# Shaping a minibinder for an N-acetyltransferase domain

The target is an N-acetyltransferase domain-containing protein from the Bacteroidota/Chlorobiota group.

Target sequence: MENNYKVTNNETNQRFEIAIENEIAYLEYRWYKGDLALMHTLVPTEFKRRGIASSLVKFALEYAKEKQLKIIVYCPFVGKYLKNHTEYSFLIDREYTG

Starting minibinder: QPPPIMNLREFERLDRMVEEDPAGVERFLAEEAGTDPEAAEALELMRYYSAALRGEIPGYTPEQRDDDDNMLAQLRYYALYRALQQ

Backbone model:
């Protein structure tokens, strides 16, 4: 059984978003010298534990892969996701120090 | 409450410390829970997500497991971050 969350790229607010009922879950990003900096993930409390945060992170990583971008990880949720999904580790900008 | 922002090097350090002694991290929170409601809440959530990952909560999908595993890790990073602030 598969959860189909539609992720949209809100470029105006720099967020990957999933709209659920009257709420929005999002992964906030910023541009830094051509890199995609992944800043912070928010899922409304009543929608946690449904795979929504993981879906947002996966979308962001696939977006970076498709666009041939490197990522900068500030969101610990993304850091942990990458530990469990090492196929995306090549996206990390190892020369960015903070 | 939002998690602390940390660079990749600090994240990798905290993640290694959690992996080496997850029980020690829980014990630290338990010592603080008697006087700190925030620590008590974190401990309760940590135990909840641990039970979920052991399969004690039915209806579990791989995506839900990813979210729960990550939430348990965030609670453990939070606990260590507090301990390191002294």
């Amino acid at each position: 059984m598969e959860n189909n969350y539609k992720v949209t790229n809100n470029e105006t607010n720099q967020r990957f978003e999933i709209a659920i009922e009257n709420e929005i879950a999002y992964l906030e990003y910023r541009w830094y010298k051509g890199d995609l900096a992944l800043m912070h993930t928010l899922v409304p409390t009543e929608f946690k534990r449904r795979g929504i945060a993981s879906s947002l992170v996966k979308f962001a990583l696939e977006y970076a892969k498709e666009k041939q971008l490197k990522i900068i990880v500030y969101c610990p949720f993304v850091g942990k996701y990458l530990k469990n999904h090492t196929e995306y580790s090549f996206l990390i900008d190892r020369e960015y120090t903070g | 409450q939002p998690p602390p922002i940390m660079n990749l090097r600090e994240f990798e350090r905290l993640d290694r410390m959690v992996e080496e002694d997850p029980a020690g991290v829980e014990r630290f929170l338990a010592e603080e829970a008697g006087t700190d409601p925030e620590a008590a809440e974190a401990l309760e959530l940590m135990r909840y997500y641990s039970a979920a990952l052991r399969g004690e909560i039915p209806g579990y999908t791989p995506e839900q497991r990813d979210d729960d595993d990550n939430m348990l890790a965030q609670l453990r990073y939070y606990a260590l971050y507090r301990a390191l602030q002294q």

Every structure and outcome here is a computed prediction, and none is a measurement.

## The fourth helix and the N-terminal loop

What happens when the binder takes Ile5 to Val, Glu12 to Gln, Asp15 to Asn and Asp67 to Thr? It ranks lower, so the starting design remains the current lead. Asp67, in the binder's fourth helix, hydrogen-bonds to the target backbone at Gly51, Ile52 and Ser54, while Asp15 forms a salt bridge with target Lys83. Removing those charges may hurt, but this step cannot separate the mutations.

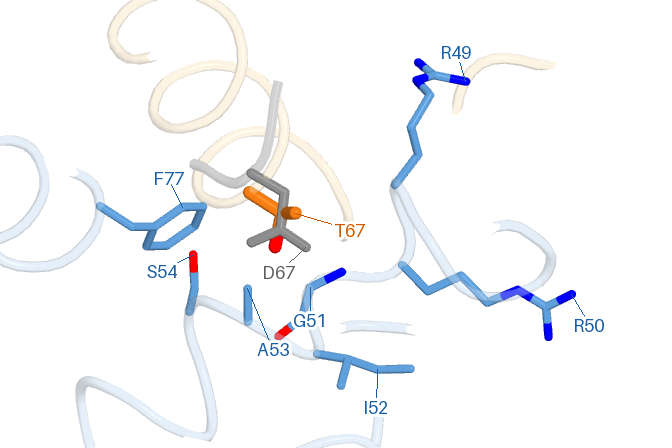
Asp67 to Thr on the earlier pose, with the old side chain gray, the new one orange and target residues, including Gly51 and Ser54, blue. Only one of the repeated predictions is pictured each time, with dashes for its possible hydrogen bonds; a bond that most other predictions lack is treated as absent in the text.

What about Asp67 to Glu alone? This is predicted to improve binding and becomes the current lead. Glu67 keeps the backbone hydrogen bonds, adds others to target Arg49 and Ala53, and rests against target Phe77, as binder Met71 now does. The extra methylene probably lets the carboxylate reach further among the backbone NH groups.

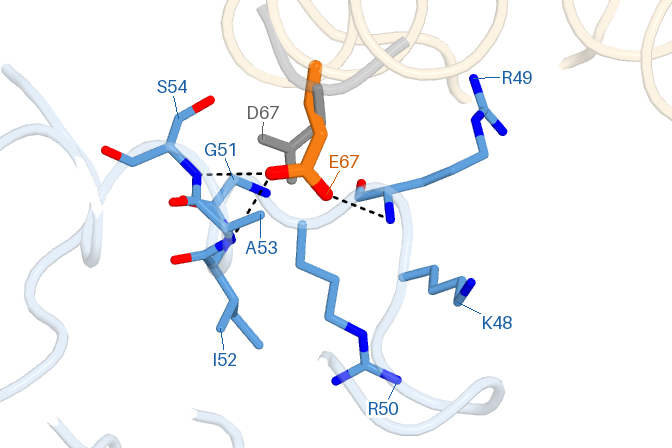
Asp67 to Glu beside the target stretch from Lys48 to Ser54.

How do Pro3 to Glu, Tyr48 to Ser and Met71 to Ser fare? They rank far lower. In the current lead, these residues lie against target His40, Arg49 and Phe77, respectively. Serine is probably too small to replace a ring or a long nonpolar chain, though the variant has no reliable placement to confirm it.

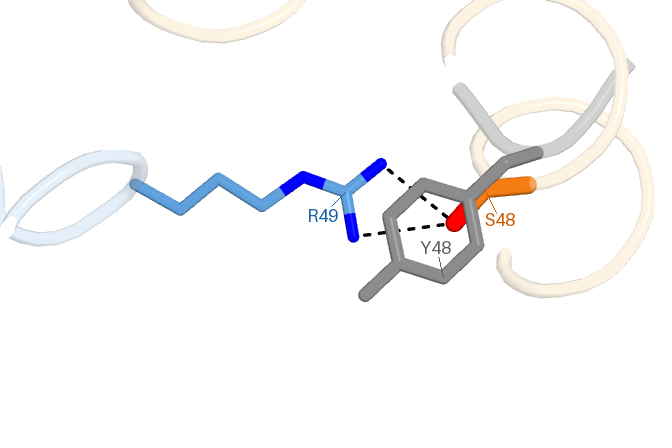
Tyr48 to Ser with target Arg49.

What does Met6 to Trp do in the N-terminal loop? It is predicted to impair binding severely. Met6 makes a backbone-to-backbone hydrogen bond with target Tyr74 and touches target Pro76. A rigid indole may not fit where flexible methionine does, which could pull the backbones apart.

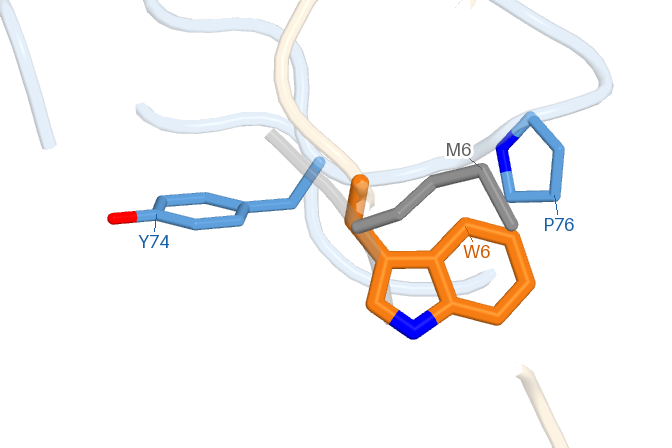
Met6 to Trp near target Tyr74 and Pro76.

Where do Ile5 to Leu, Met6 to Tyr and Glu67 to Gln leave the design? Far less likely to bind, by the model. Both loop positions contact target Tyr74, and position 6 again receives a ring. Glutamine keeps the length of Glu67 but loses the charge that suits backbone NH groups. Any of these could contribute.

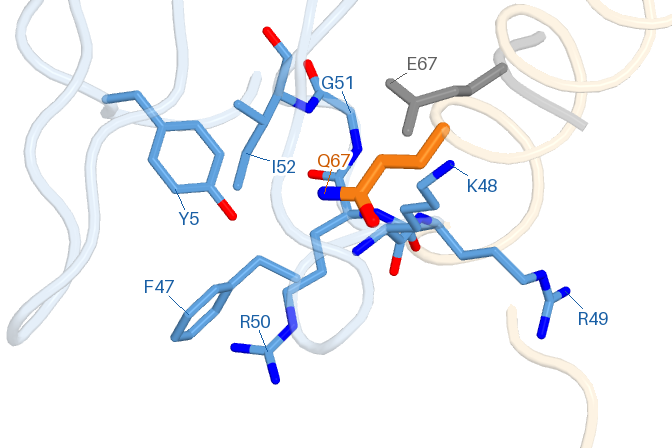
Glu67 to Gln on the earlier pose, near target Arg49, Gly51 and Ile52.

What comes of Leu8 to Tyr, Gln64 to Ser, Asp66 to Leu and Asn70 to Asp? The set is predicted to be very harmful. Leu8 sits against target Val73 and Ile92, where tyrosine may be too bulky. The other original residues hydrogen-bond to target Arg49, Ser54 and Phe77, respectively, so polar contacts are also at risk.

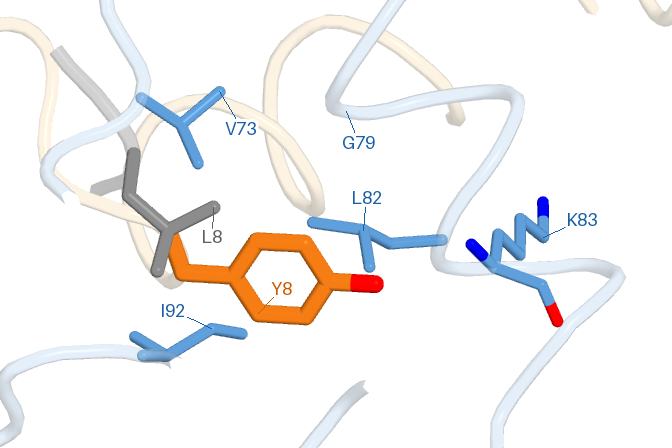
Leu8 to Tyr among target Val73, Leu82 and Ile92.

How does the binder respond to Ala73 to Glu? It ranks much lower. Ala73 lies against target Lys80, so a salt bridge might seem available. But binder Asp69 already pairs with that lysine, and the spot may simply need a small side chain.

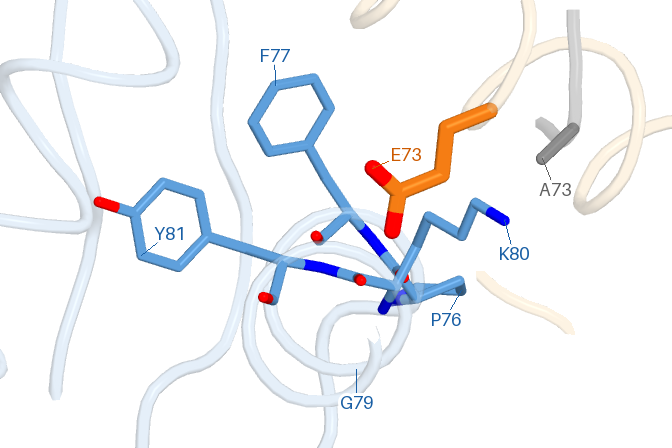
Ala73 to Glu on the earlier pose, near target Pro76 and Lys80.

Does Asp68 to Asn make a difference? Yes, it is predicted to diminish binding sharply. Asp68 forms a salt bridge with target Arg49, and after the mutation the model cannot place the binder with confidence. Since asparagine is almost the same size, the charge is probably what matters.

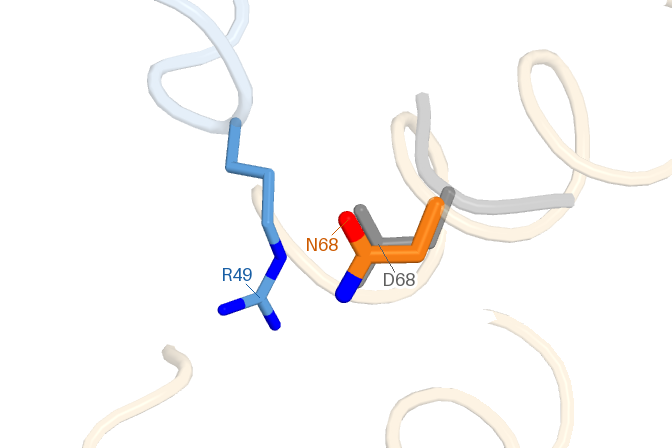
Asp68 to Asn on the earlier pose, with target Arg49.

## Around target Tyr74, Pro76 and Phe77

What follows from Ile5 to Val, Phe11 to Trp, Asn70 to Tyr and Tyr77 to Pro? A far lower ranking. Phe11 contacts target Pro76, Gly79 and Lys80, and Asn70 sits against target Phe77 and Lys80. Larger side chains could crowd both sites, while proline could distort the binder's fourth helix.

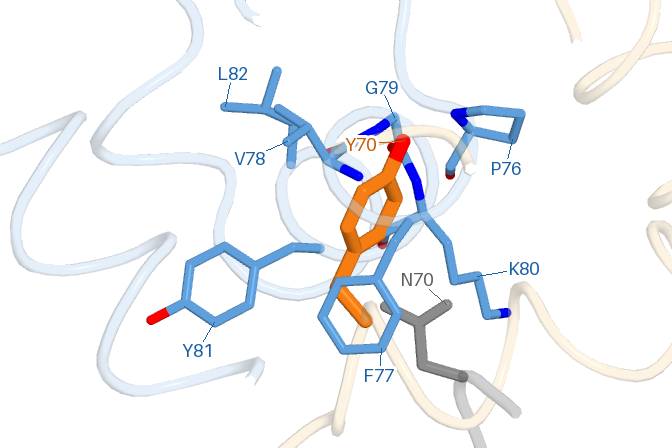
Asn70 to Tyr on the earlier pose, beside target Phe77 and Lys80.

And Phe11 to Val, Asp69 to Ile, Gln74 to His and Tyr77 to Phe? Together they are predicted to impair binding greatly. Isoleucine cannot reproduce Asp69's salt bridge to target Lys80 or its hydrogen bond to target Asn84, and valine offers less surface than phenylalanine. Gln74's hydrogen bond to the backbone of target Pro76 may also suffer.

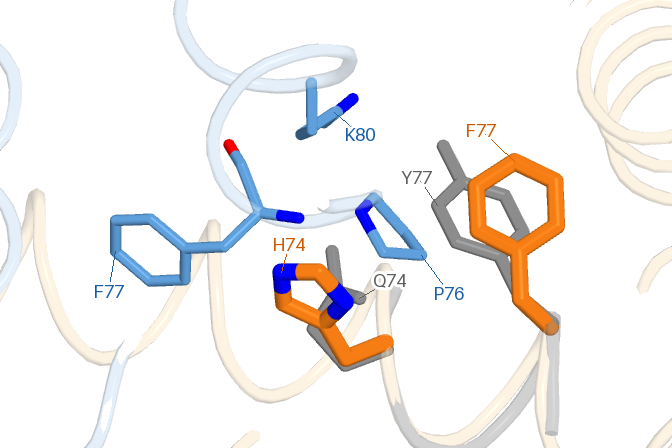
Gln74 to His and Tyr77 to Phe on the earlier pose, with target Pro76, Phe77 and Lys80.

What is the effect of Pro3 to Ala, Asp15 to Glu and Gln74 to Asn? The design ranks higher, and all three carry forward. The binder shifts, with position 74 trading its backbone partner from target Pro76 to Thr41. Position 3 leaves target His40, position 15 loses its salt bridge to target Lys83, and Met6 loses its backbone pairing with target Tyr74. In exchange, binder Leu8 settles against target Tyr74, Tyr96 and Thr97. That packing may outweigh the losses, but no single mutation can take the credit.

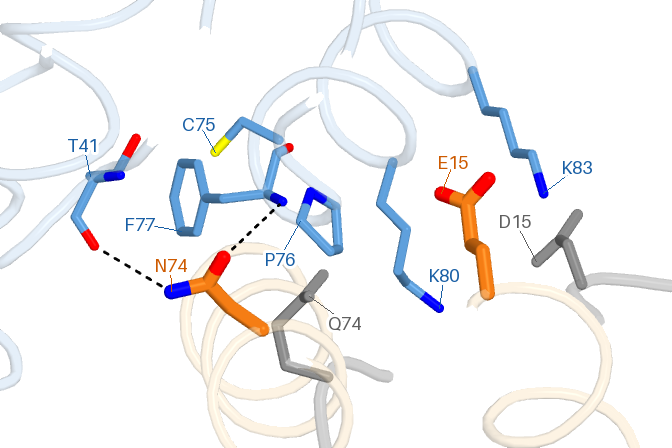
Gln74 to Asn and Asp15 to Glu, with target Thr41, Pro76, Phe77 and Lys83.

How do Leu8 to Val, Phe11 to Val, Leu45 to Met and Asp69 to Thr compare? They rank far lower, and the binder docks differently. Neither valine holds a lasting contact, whereas Leu8 and Phe11 both lean on target Tyr74. Thr69 loses the salt bridge to target Lys80, and position 45 moves from target Lys48 to Pro76. The shorter side chains seem unable to anchor the previous arrangement.

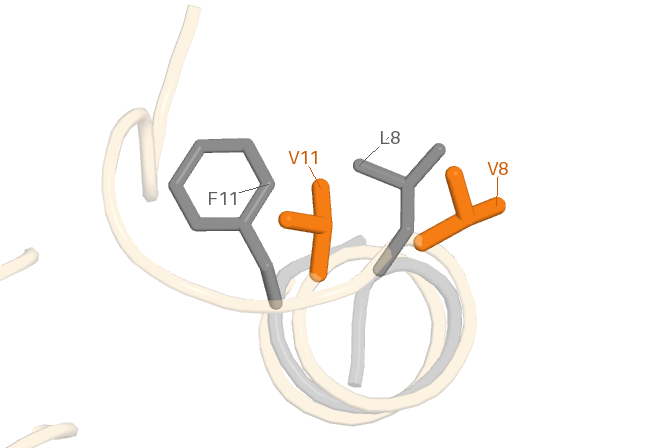
Leu8 to Val and Phe11 to Val, with the old binder laid onto the new pose and no target residue near enough to draw.

What if the only mutation is Leu8 to Phe? By the model, the design is much less likely to bind. Leu8 nestles against target Tyr74, Tyr96 and Thr97, and its backbone hydrogen-bonds to that Tyr74. Phenylalanine is also hydrophobic, so its larger, flatter shape is the likely problem.

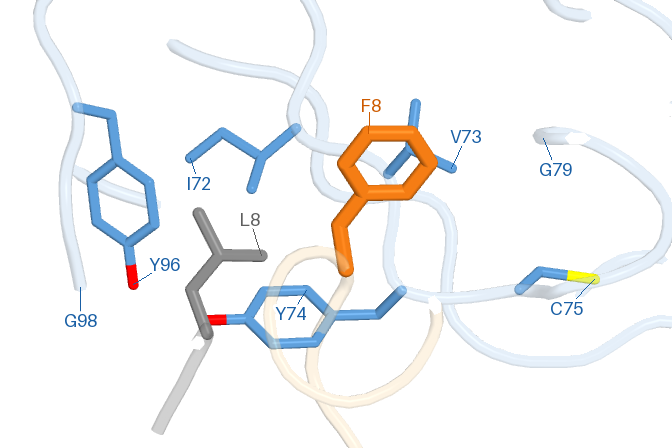
Leu8 to Phe on the earlier pose, near target Tyr74 and Tyr96.

Where does Asn70 to Ala land? It is predicted to boost binding and joins the current lead. Alanine touches the same target residues, Phe77 and Lys80, so the contacts alone do not explain the gain. Asn70 no longer hydrogen-bonds to the target in the shifted pose, and alanine may avoid burying an unpaired amide while favoring the helix.

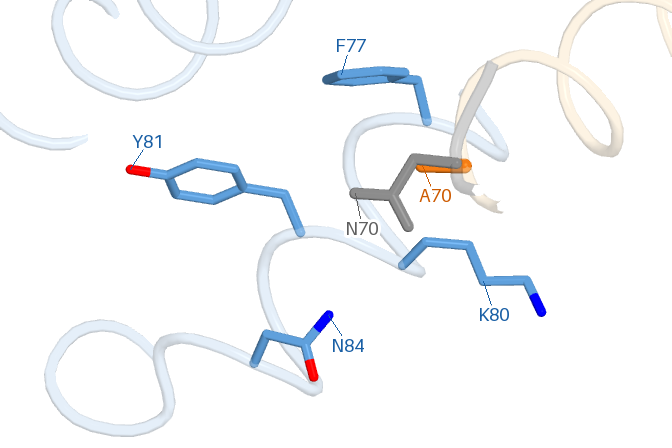
Asn70 to Ala beside target Phe77 and Lys80.

What do Ile5 to Leu, Arg9 to Glu, Thr35 to Arg and Asp66 to Asn bring? This step ranks higher, and all four are kept. Where Ile5 only grazes target Met39, Leu5 fits against target Arg30, Tyr32, Ala37, Met39 and Tyr74. Asn66 makes firmer contact with target Asn84, and the backbone of binder Pro58 gains a hydrogen bond to target Arg49. Positions 9 and 35 make no lasting contact. Leucine's fit on this largely nonpolar patch is a plausible cause, though it is never tested alone.

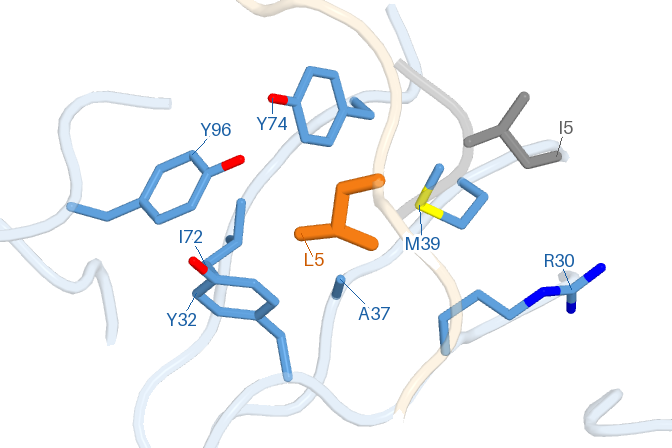
Ile5 to Leu among target Arg30, Tyr32, Ala37, Met39 and Tyr74.

## The surface near target Arg49 and Lys80

How do Asn7 to Ala, Phe11 to Leu and Pro58 to Val turn out? They are predicted to diminish binding greatly. Asn7 only brushes the target, but Phe11 covers target Tyr74 and Pro76, and Pro58 may hold its loop in shape for target Arg49. With no dependable structure for the variant, the cause stays open.

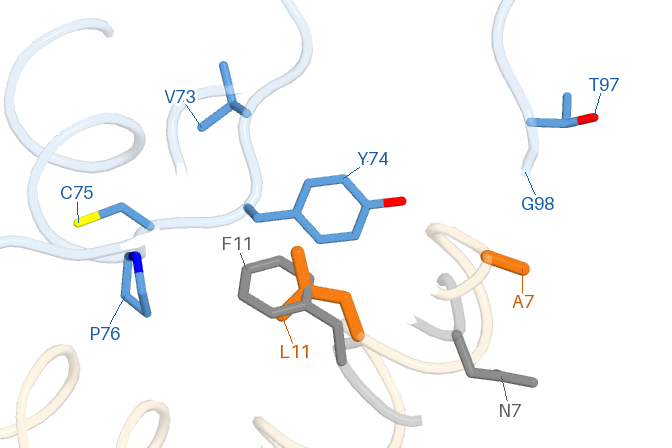
Phe11 to Leu and Asn7 to Ala near target Tyr74, Pro76 and Thr97.

What about Gln64 to Glu, Ala73 to Tyr and Asn74 to Met? This combination ranks far lower. Methionine's side chain cannot replace Asn74's hydrogen bond to the backbone of target Thr41, and tyrosine at 73 may crowd target Lys80. Any attraction between Glu64 and target Arg49 is evidently not enough to compensate.

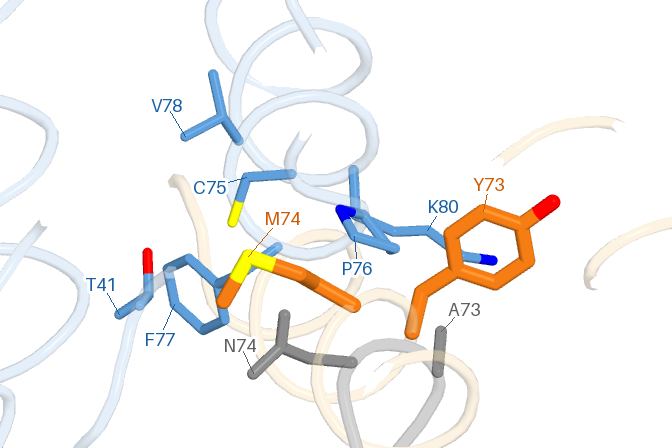
Asn74 to Met and Ala73 to Tyr on the earlier pose, with target Thr41, Phe77 and Lys80.

What does Tyr48 to Lys do in the third helix? It is predicted to be very harmful. Tyrosine lies against target Lys48 and Arg49, while the new lysine contacts target Thr45 instead, perhaps repelled by those positive charges. Binder Pro58 and Glu67 also lose their hydrogen bonds to target Arg49 and Ser54, and new packing by binder Tyr49 and Tyr60 does not make up for it.

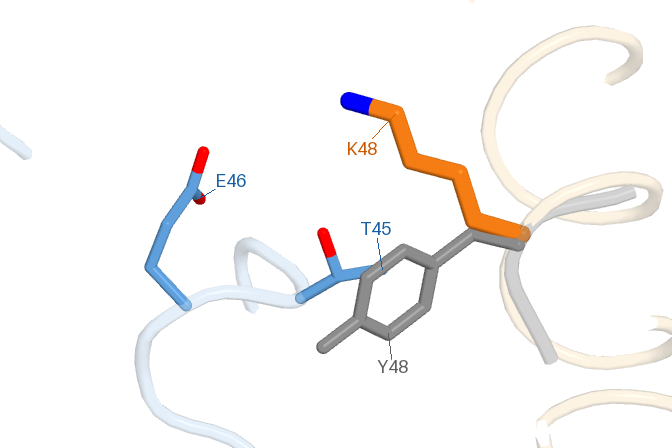
Tyr48 to Lys near target Thr45 and Glu46, with the old binder laid onto the new pose.

Does Glu63 to Ile matter? It leaves the design far less likely to bind, by the model. Glu63 has no persistent contact with the target, so contacts do not explain this. The acid might support the binder's own fold or complement the positive target surface nearby.

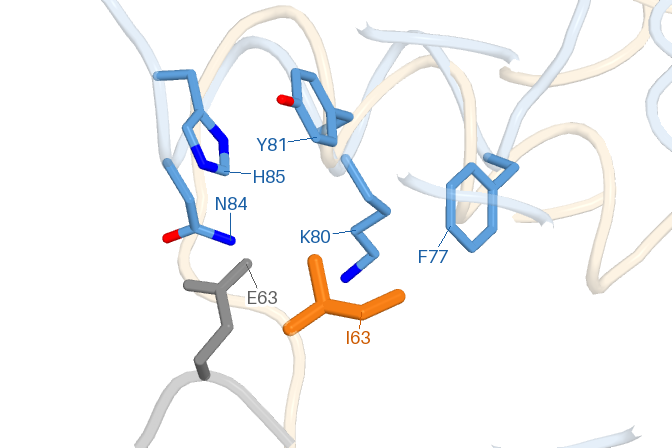
Glu63 to Ile on the earlier pose, with target Tyr81, Asn84 and His85.

## What this target wants

The best design is the one made by adding Leu5, Glu9, Arg35 and Asn66 to the earlier Glu67, Ala3, Glu15, Asn74 and Ala70. It ranks far higher than the start, and its interface is predicted with confidence.

Final sequence: QPAPLMNLEEFERLERMVEEDPAGVERFLAEEAGRDPEAAEALELMRYYSAALRGEIPGYTPEQRNEDDAMLANLRYYALYRALQQ

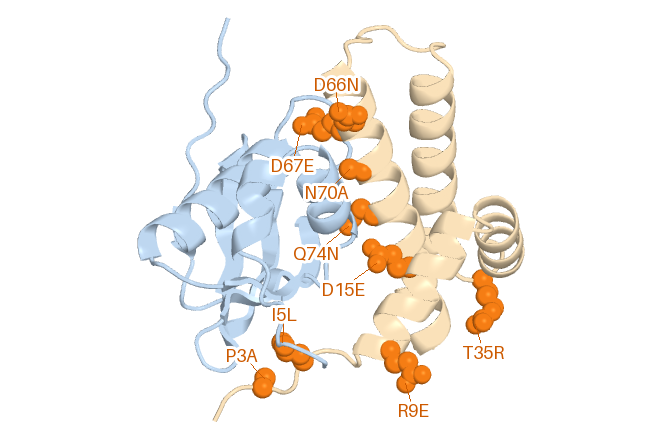
The final complex, with the target pale blue, the binder pale orange and side chains that differ from the start as orange spheres.

The predictions favor well-fitted hydrophobic side chains around target Tyr74: binder Leu5 on the strands bearing target Tyr32 and Met39, Leu8 by target Tyr96, and Phe11 by target Pro76.

They also favor acids on the binder's fourth helix. Glu67 reaches target Ser54 and does better than aspartate, Asp68 pairs with target Arg49, and Asp69 joins binder Glu19 at target Lys80. Along the same helix, alanines at 70 and 73 suit the close approach to that lysine, while Met71 and Asn74 meet target Phe77. Binder Tyr48 supplies a neutral ring against target Lys48 and Arg49.

The clearest things to avoid in the binder, each predicted to be harmful alone, are tryptophan at 6, phenylalanine at 8, lysine at 48, isoleucine at 63, asparagine at 68 and glutamate at 73. The case for keeping Phe11 and Asp69 is less direct, since they change only alongside other mutations.